How can a small helical protein fit a surface where oily and charged groups lie side by side? This site on the bromodomain of Bromodomain-containing protein 2 offers tryptophan, leucine and methionine, which favor burial, among lysines and aspartates, which need water or a polar partner.

Target sequence: GKLSEQLKHCNGILKELLSKKHAAYAWPFYKPVDASALGLHDYHDIIKHPMDLSTVKRKMENRDYRDAQEFAADVRLMFSNCYKYNPPDHDVVAMARKLQDVFEFRYAKM

Starting binder, 90 residues: STASAHLLFRMLLRRVKGGKGNPEQQVKAARFLISSLEDLKRALESDDPVDKEDVRDIRNFHKFVKKTIKELKAILKEAEAADRRVRARQ

Folding the sequences together gives this model.
Amino acid sequence: GKLSEQLKHCNGILKELLSKKHAAYAWPFYKPVDASALGLHDYHDIIKHPMDLSTVKRKMENRDYRDAQEFAADVRLMFSNCYKYNPPDHDVVAMARKLQDVFEFRYAKM
Amino acid sequence: STASAHLLFRMLLRRVKGGKGNPEQQVKAARFLISSLEDLKRALESDDPVDKEDVRDIRNFHKFVKKTIKELKAILKEAEAADRRVRARQ
């Protein structure tokens, strides 16, 4: 029905975020932040709910999302974590903003 | 535009190279970054269509990603050897 159609559109958005077209600025968001490997020892003190595109993909595949709003909340959480943790002039923030512009435009047109 | 991506790569690579005093951390960082760049390389090698004005930039970026992975693998090999020496003293 209508919810299944909305989630199909969300999956299309996810596929685009992971595509070659956006890869140059999307790749930092492909997998969970590894705070230990990156030396970010305060990451989990500041970021209570980590999120990344591989986790969004797994939840979509497992039918964890019941509607488009739940999907969008996770995608926006991923970006918000980046903005919360990093200084606003950091290159990764610029990349997050660019990817979020892609997401918000596609999401709004659903 | 790929400019922010190139800058982030250079920053992360400098951080890994600067970690020689802590080889265990250097190994962890290099492995994570290599894994992330392999995912990026796979995305860049896909058959997904791209706008024609982006083709040259994507091709150049793909070459840069491959070069960076090669550099990181060399660093990882040296870091793994250093880490083994530290562990042997313990």

All structures and effects described here are computed by modelling the complex, and none is measured. Each mutant is built on and compared with the reference, the best design so far, initially the starting binder. Residues belong to the binder unless marked as the target's.

## Mutant 1

Ser35, on helix 2, hydrogen bonds to target Lys31. What does Ser35Trp do?

Prediction: Affinity is expected to stay about the same, and the reference stands. Tryptophan rests against the same lysine, so nonpolar contact may compensate for the lost hydrogen bond.

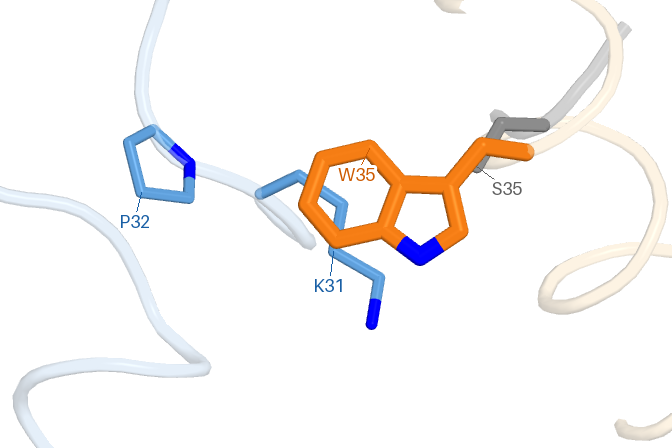
Ser35Trp beside target Lys31 and Pro32, with the old side chain gray, the new one orange and target residues blue. In every panel, a dashed line is a polar contact in that particular model; the discussion ignores those that don't recur across predictions.

## Mutant 2

Leu44, on helix 2, hydrogen bonds through its backbone to target Lys20. How does Leu44Glu fare?

Prediction: It is predicted to impair binding severely and is dropped. The binder can no longer be placed reliably on the target. Glutamate could make the same backbone bond, so the cause may be a charge where leucine supports local packing.

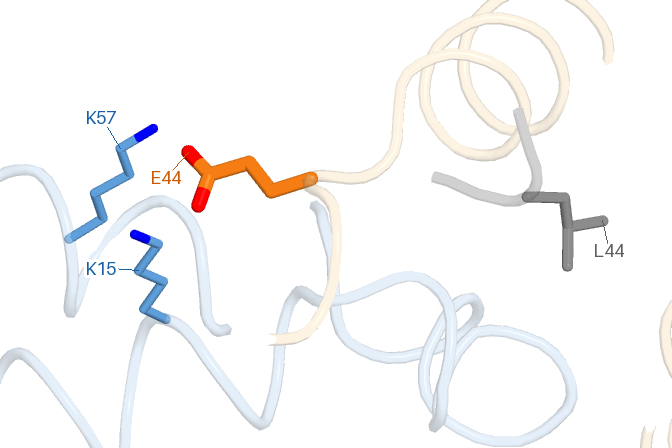
Leu44Glu, with the old binder overlaid on the new pose and target Lys15 and Lys57 drawn.

## Mutant 3

Phe61, on helix 3, lies against target Ala24. What follows from Phe61Val?

Prediction: Little change in binding is predicted, so the reference stays. Valine still reaches the alanine, suggesting that this contact needs no aromatic ring.

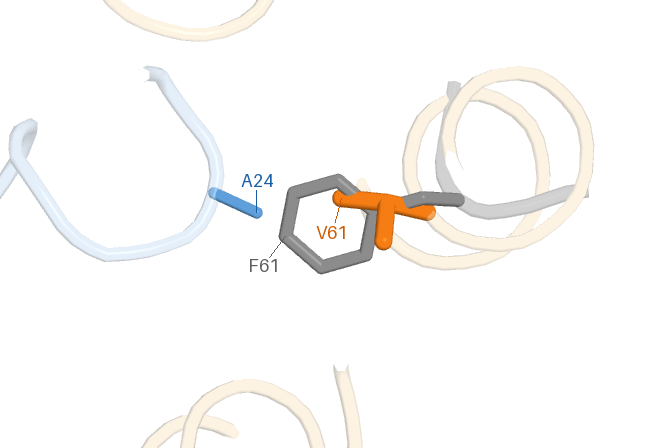
Phe61Val next to target Ala24.

## Mutant 4

Leu7 touches target Asp91, Ser35 hydrogen bonds to target Lys31, and the backbone of loop residue Ser46 bonds to target Lys20. What is the effect of Leu7His/Ser35Asp/Ser46Tyr?

Prediction: The set is expected to reduce affinity and is discarded. His7 hydrogen bonds to target Asp91, Asp35 forms a salt bridge with target Lys31, and Tyr46 keeps the backbone bond. Packing lost elsewhere, at target Trp27, Lys31 and His90, may outweigh these gains, but no single substitution can be blamed.

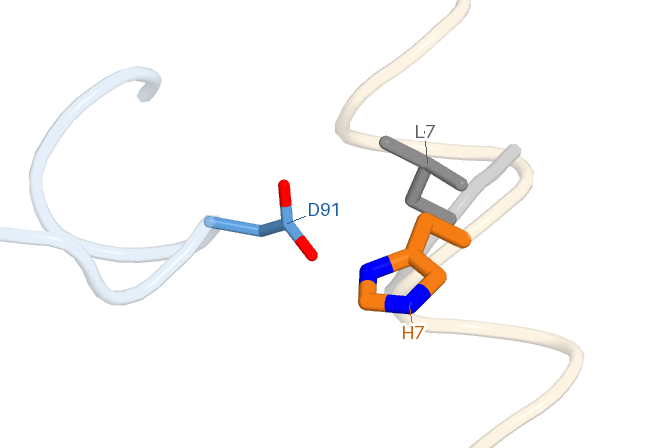
Leu7His beside target Asp91.

## Mutant 5

On helix 1, Ser4 meets target Met95, and Leu8 meets target Trp27 and Met95; on helix 2, Ala29 grazes target Ala37. What does Ser4His/Leu8Phe/Ala29Asn do?

Prediction: Binding is predicted to be essentially unchanged, and none is kept. His4 hydrogen bonds to target Asp91, Phe8 additionally reaches target Pro28, His90 and Val92, and Asn29 bonds backbone to backbone with target Ala37. These extra contacts do not explain the flat result.

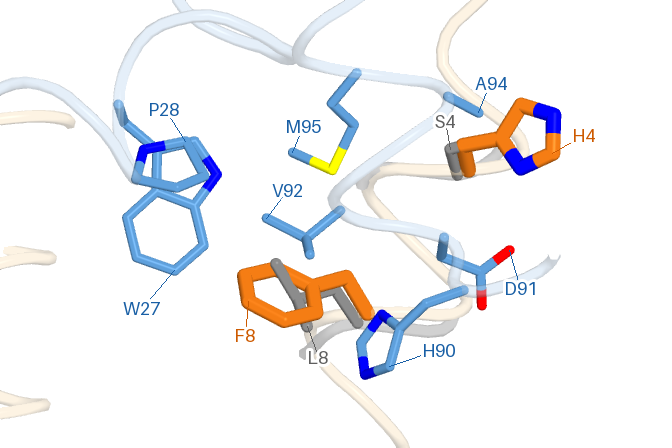
Leu8Phe and Ser4His among target Trp27, Pro28, His90, Asp91 and Met95.

## Mutant 6

Phe32 covers target Lys31, Asp34, Ala37 and Leu38, Ser35 bonds to that lysine, and Phe61 touches target Ala24. How does Phe32Tyr/Ser35Glu/Phe61Leu compare?

Prediction: Similar affinity is expected, leaving the reference in place. Tyr32 hydrogen bonds to the backbone of target Pro32, Glu35 finds no lasting partner, and Leu61 keeps the alanine contact. Gains and losses may cancel.

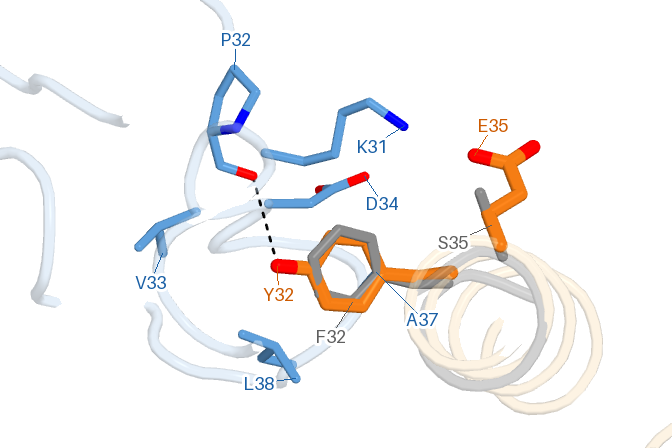
Phe32Tyr and Ser35Glu near target Lys31, Pro32, Asp34, Ala37 and Leu38.

## Mutant 7

Leu8 touches target Trp27 and Met95, Phe9 shares that tryptophan, and Arg15 hydrogen bonds to the backbone of target Leu38. What comes of Leu8Trp/Phe9Arg/Arg15Tyr?

Prediction: Together they are predicted to impair binding, and are set aside. Trp8 trades target Met95 for target Leu38, Arg9 has no stable contact, and Tyr15 loses the hydrogen bond. Helix 1 probably seats less well, though the three effects cannot be separated.

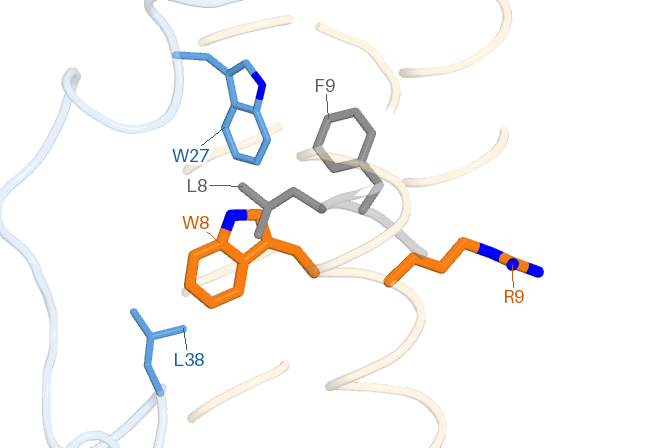
Leu8Trp and Phe9Arg near target Trp27 and Leu38, with the old binder overlaid on the new pose.

## Mutant 8

Leu7, on helix 1, rests against target Asp91. What happens with Leu7Arg?

Prediction: This substitution is expected to enhance affinity slightly, and the mutant becomes the reference. Arginine keeps the contact and adds a salt bridge, plausibly a better match for a carboxylate than leucine's hydrocarbon.

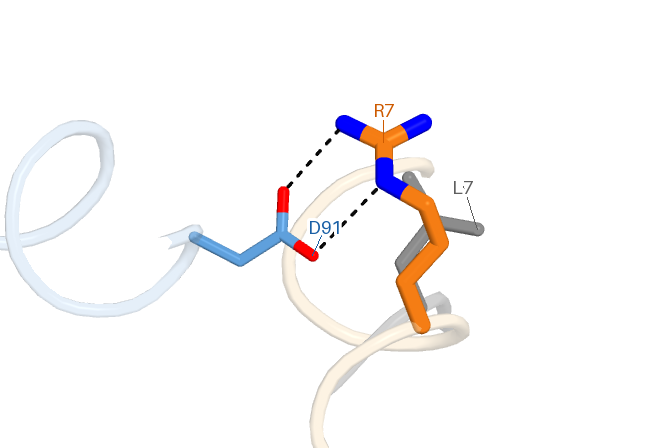
Leu7Arg beside target Asp91.

## Mutant 9

Ala43, on helix 2, makes only light contact with target Leu18, Lys20, Ala23 and Tyr30. How does Ala43Gln fare?

Prediction: Glutamine is expected to reduce affinity, so alanine stays. Gln43 hydrogen bonds to target Tyr30 and the backbone of target Leu18, but Leu37 loses contact with target Trp27, and Leu40 with target Ala23. The longer side chain may push the helix off its nonpolar footing.

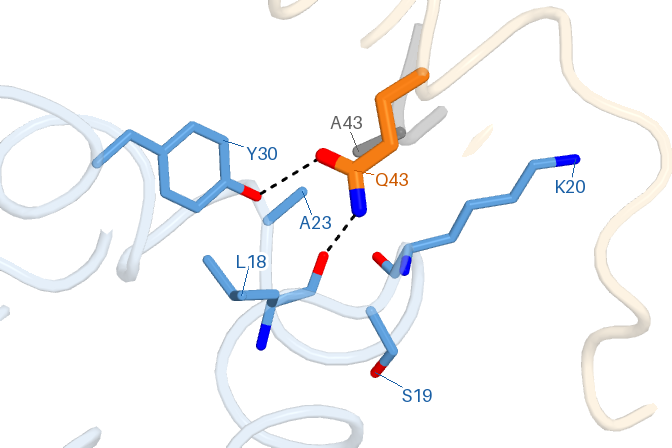
Ala43Gln among target Leu18, Ser19, Lys20, Ala23 and Tyr30.

## Mutant 10

Ser4 touches target Asp91 and Met95, Phe32 covers target Asp34, Ala37 and Leu38, and Ile58, on helix 3, skims target Lys20. What does Ser4His/Phe32Tyr/Ile58Leu do?

Prediction: No appreciable shift in binding is predicted, and the reference holds. His4 hydrogen bonds to target Asp91 and Tyr32 to the backbone of target Pro32, while Leu58 stays peripheral. The new bonds may only repay the cost of displacing water.

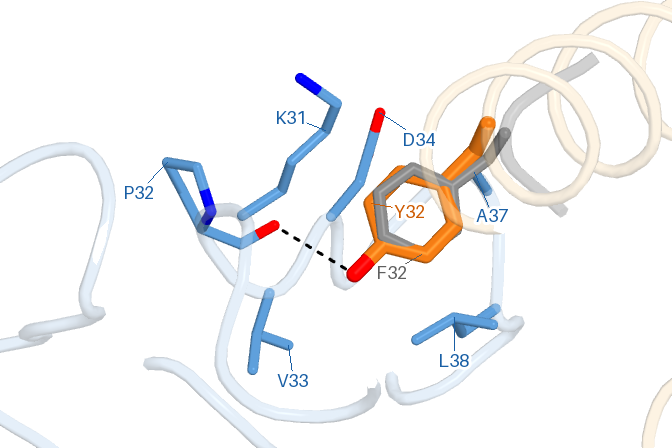
Phe32Tyr near target Pro32, Asp34, Ala37 and Leu38.

## Mutant 11

Ser4 touches target Asp91 and Met95, Arg15 bonds to the backbone of target Leu38, and loop residue Asp51 brushes target Lys21. What follows from Ser4Asn/Arg15Gln/Asp51Pro?

Prediction: The trio is predicted to improve binding slightly and enters the reference. Asn4 hydrogen bonds to target Asp91 and Lys98, Gln15 preserves the backbone bond, and Pro51 settles against target Lys21. The paired bonds or a stiffer loop could help, but neither is tested alone.

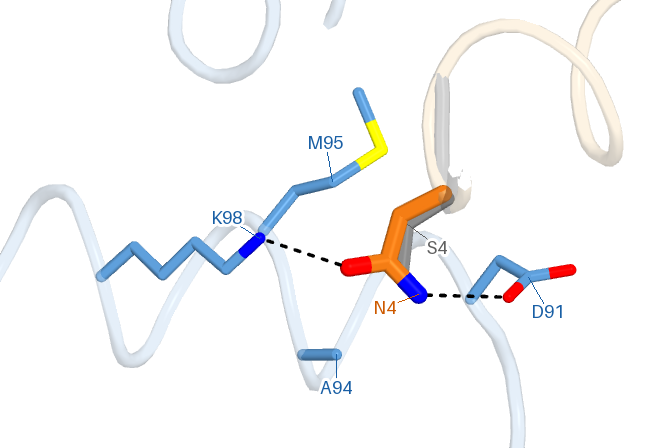
Ser4Asn with target Asp91, Ala94, Met95 and Lys98.

## Mutant 12

Val50, in the loop, leans on target Lys20. What is the effect of Val50Glu?

Prediction: Affinity is expected to hold roughly steady, and valine remains. Glu50 forms a salt bridge with the lysine, but Ser46 and Asp48 lose their hydrogen bonds to that residue, perhaps an even trade.

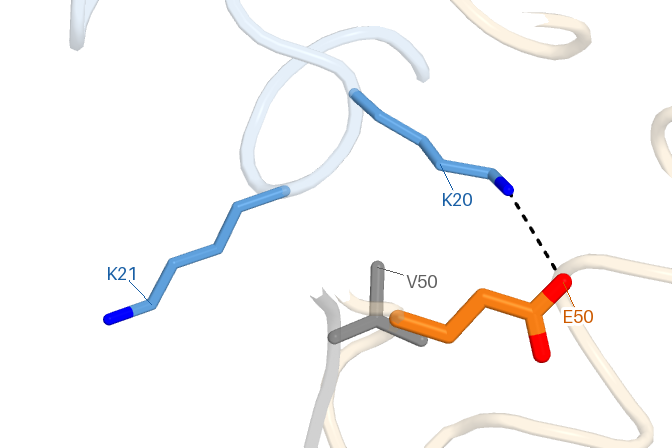
Val50Glu beside target Lys20 and Lys21.

## Mutant 13

Met11, on helix 1, contacts target His90, and loop residue Asp48 hydrogen bonds to the backbone of target Lys20. How does Met11Gln/Asp48Glu compare?

Prediction: Predicted binding is much the same, so neither is adopted. Gln11 scarcely reaches the histidine, while Glu48 keeps the bond and adds contact with target Ser19. The methionine contact may contribute little.

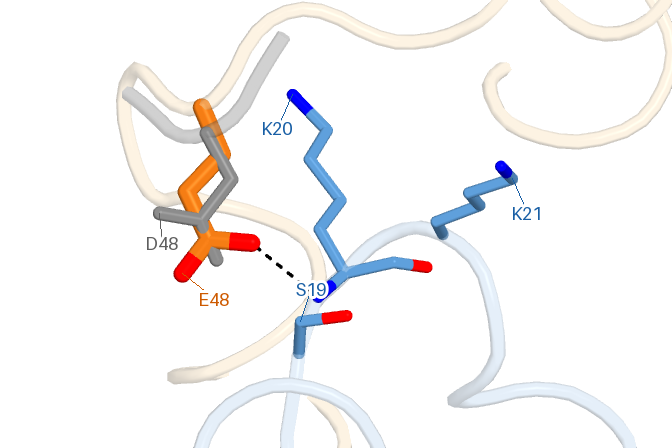
Asp48Glu near target Ser19, Lys20 and Lys21.

## Mutant 14

Leu37, on helix 2, sits against target Trp27. What happens with Leu37Val?

Prediction: The substitution is expected to leave affinity about level and is not retained. The shorter valine has no persistent target contact, which suggests that this position is a minor partner of the tryptophan.

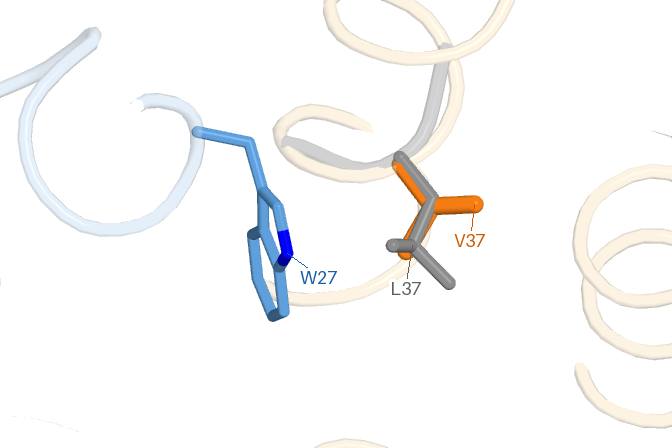
Leu37Val with target Trp27.

## Mutant 15

Leu12 lightly touches target Trp27 and Leu38, and Ala29 just reaches target Ala37. What does Leu12Ile/Ala29Val do?

Prediction: Comparable binding is predicted, and the reference is unchanged. Ile12 remains marginal, while Val29 makes firmer contact with the alanine. Hydrogen bonds lost by Gln15 and Asp48 may offset that gain.

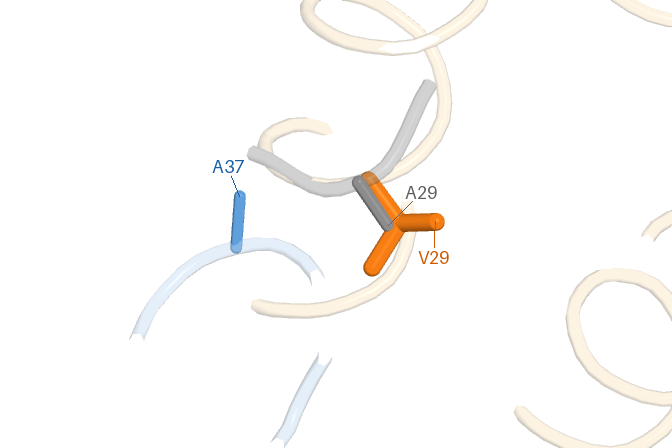
Ala29Val beside target Ala37.

## Mutant 16

Leu33, on helix 2, has no consistent target contact in the reference, and Phe61 touches target Ala24. What comes of Leu33Val/Phe61Leu?

Prediction: The pair is expected to enhance affinity, giving a new reference. Val33 grazes target Leu38, Leu61 keeps the alanine contact, and Leu12 and Ser36 now meet target Trp27. Smaller side chains may let the helices settle around that ring. Neither substitution is isolated, and mutant 6 contains Phe61Leu without a net gain.

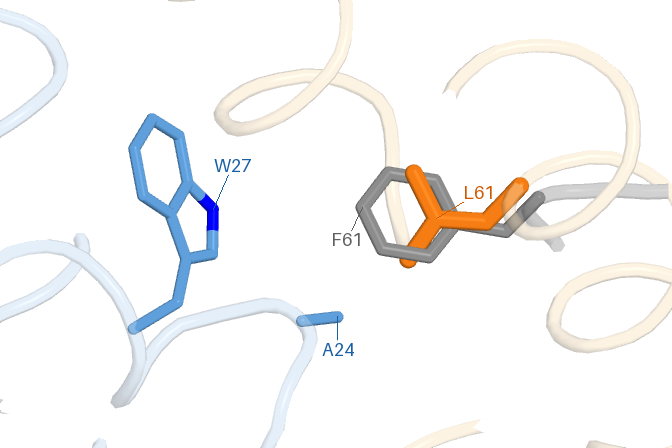
Phe61Leu near target Ala24 and Trp27.

## Mutant 17

Lys28, on helix 2, lies along target Ala37. How does Lys28Leu fare?

Prediction: Hardly any change in affinity is expected, so lysine stays. Leucine makes the same contact, which probably depends on hydrocarbon more than charge.

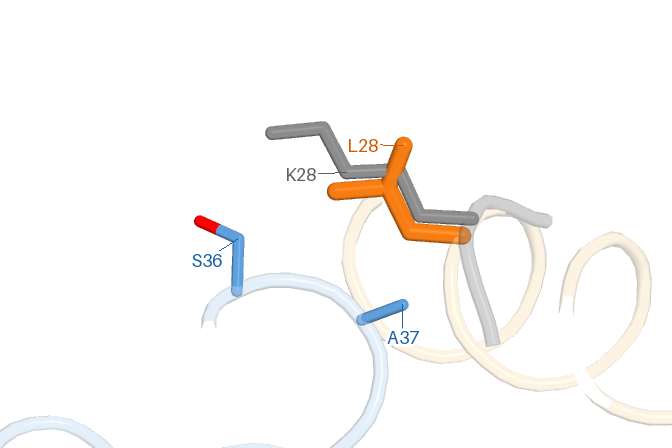
Lys28Leu beside target Ser36 and Ala37.

## Mutant 18

Phe9, on helix 1, rests on target Trp27. What is the effect of Phe9Ile?

Prediction: Isoleucine is predicted to improve binding and is carried forward. It touches the same tryptophan, so the contacts alone do not explain the gain. A compact, branched side chain may fit there more comfortably than another ring.

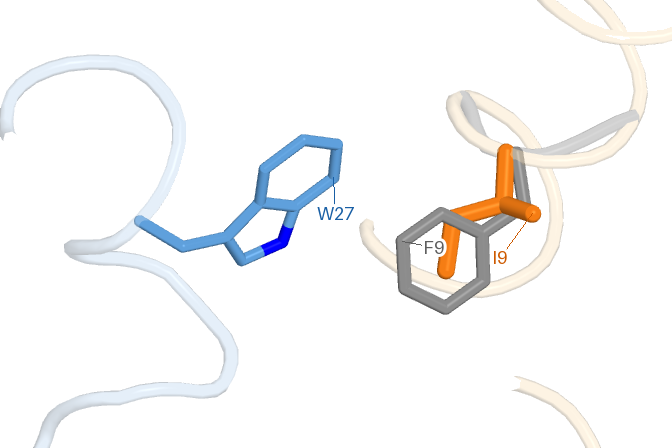
Phe9Ile next to target Trp27.

## What the target wants

Mutant 18 is the best design overall. It carries Ser4Asn/Leu7Arg/Phe9Ile/Arg15Gln/Leu33Val/Asp51Pro/Phe61Leu, a combination expected to enhance affinity greatly over the start.

Final sequence: STANAHRLIRMLLRQVKGGKGNPEQQVKAARFVISSLEDLKRALESDDPVPKEDVRDIRNLHKFVKKTIKELKAILKEAEAADRRVRARQ

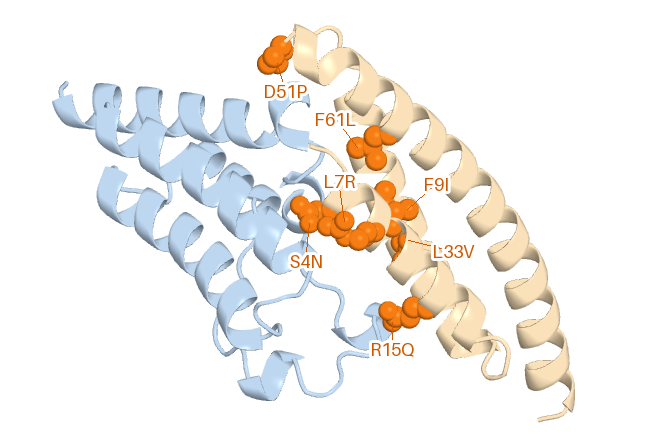
The final complex, with the target pale blue, the binder pale orange and side chains that differ from the start as orange spheres.

The predictions favor a largely aliphatic cradle for target Trp27, formed by Leu8, Ile9, Leu12, Ser36, Leu37 and Leu40. Fit appears to matter more than bulk: isoleucine is preferred to phenylalanine at position 9, and Val33 with Leu61 to the larger original pair.

Around this core, they favor arginine at position 7 for target Asp91 and, as a group, Asn4 for target Asp91 and Lys98, Gln15 for the backbone of target Leu38, and Pro51 against target Lys21. An aromatic ring at position 32 covers target Ala37 and Leu38, while Asp39, never varied, pairs with target Lys31. Positions 28, 35, 37 and 50 tolerate the single substitutions tried.

The predictions argue against glutamate in place of Leu44, glutamine in place of the small Ala43, and the combined bulk and charge of Trp8, Arg9 and Tyr15. An added hydrogen bond or salt bridge often brings no predicted gain, and seems most useful when the surrounding contacts stay intact.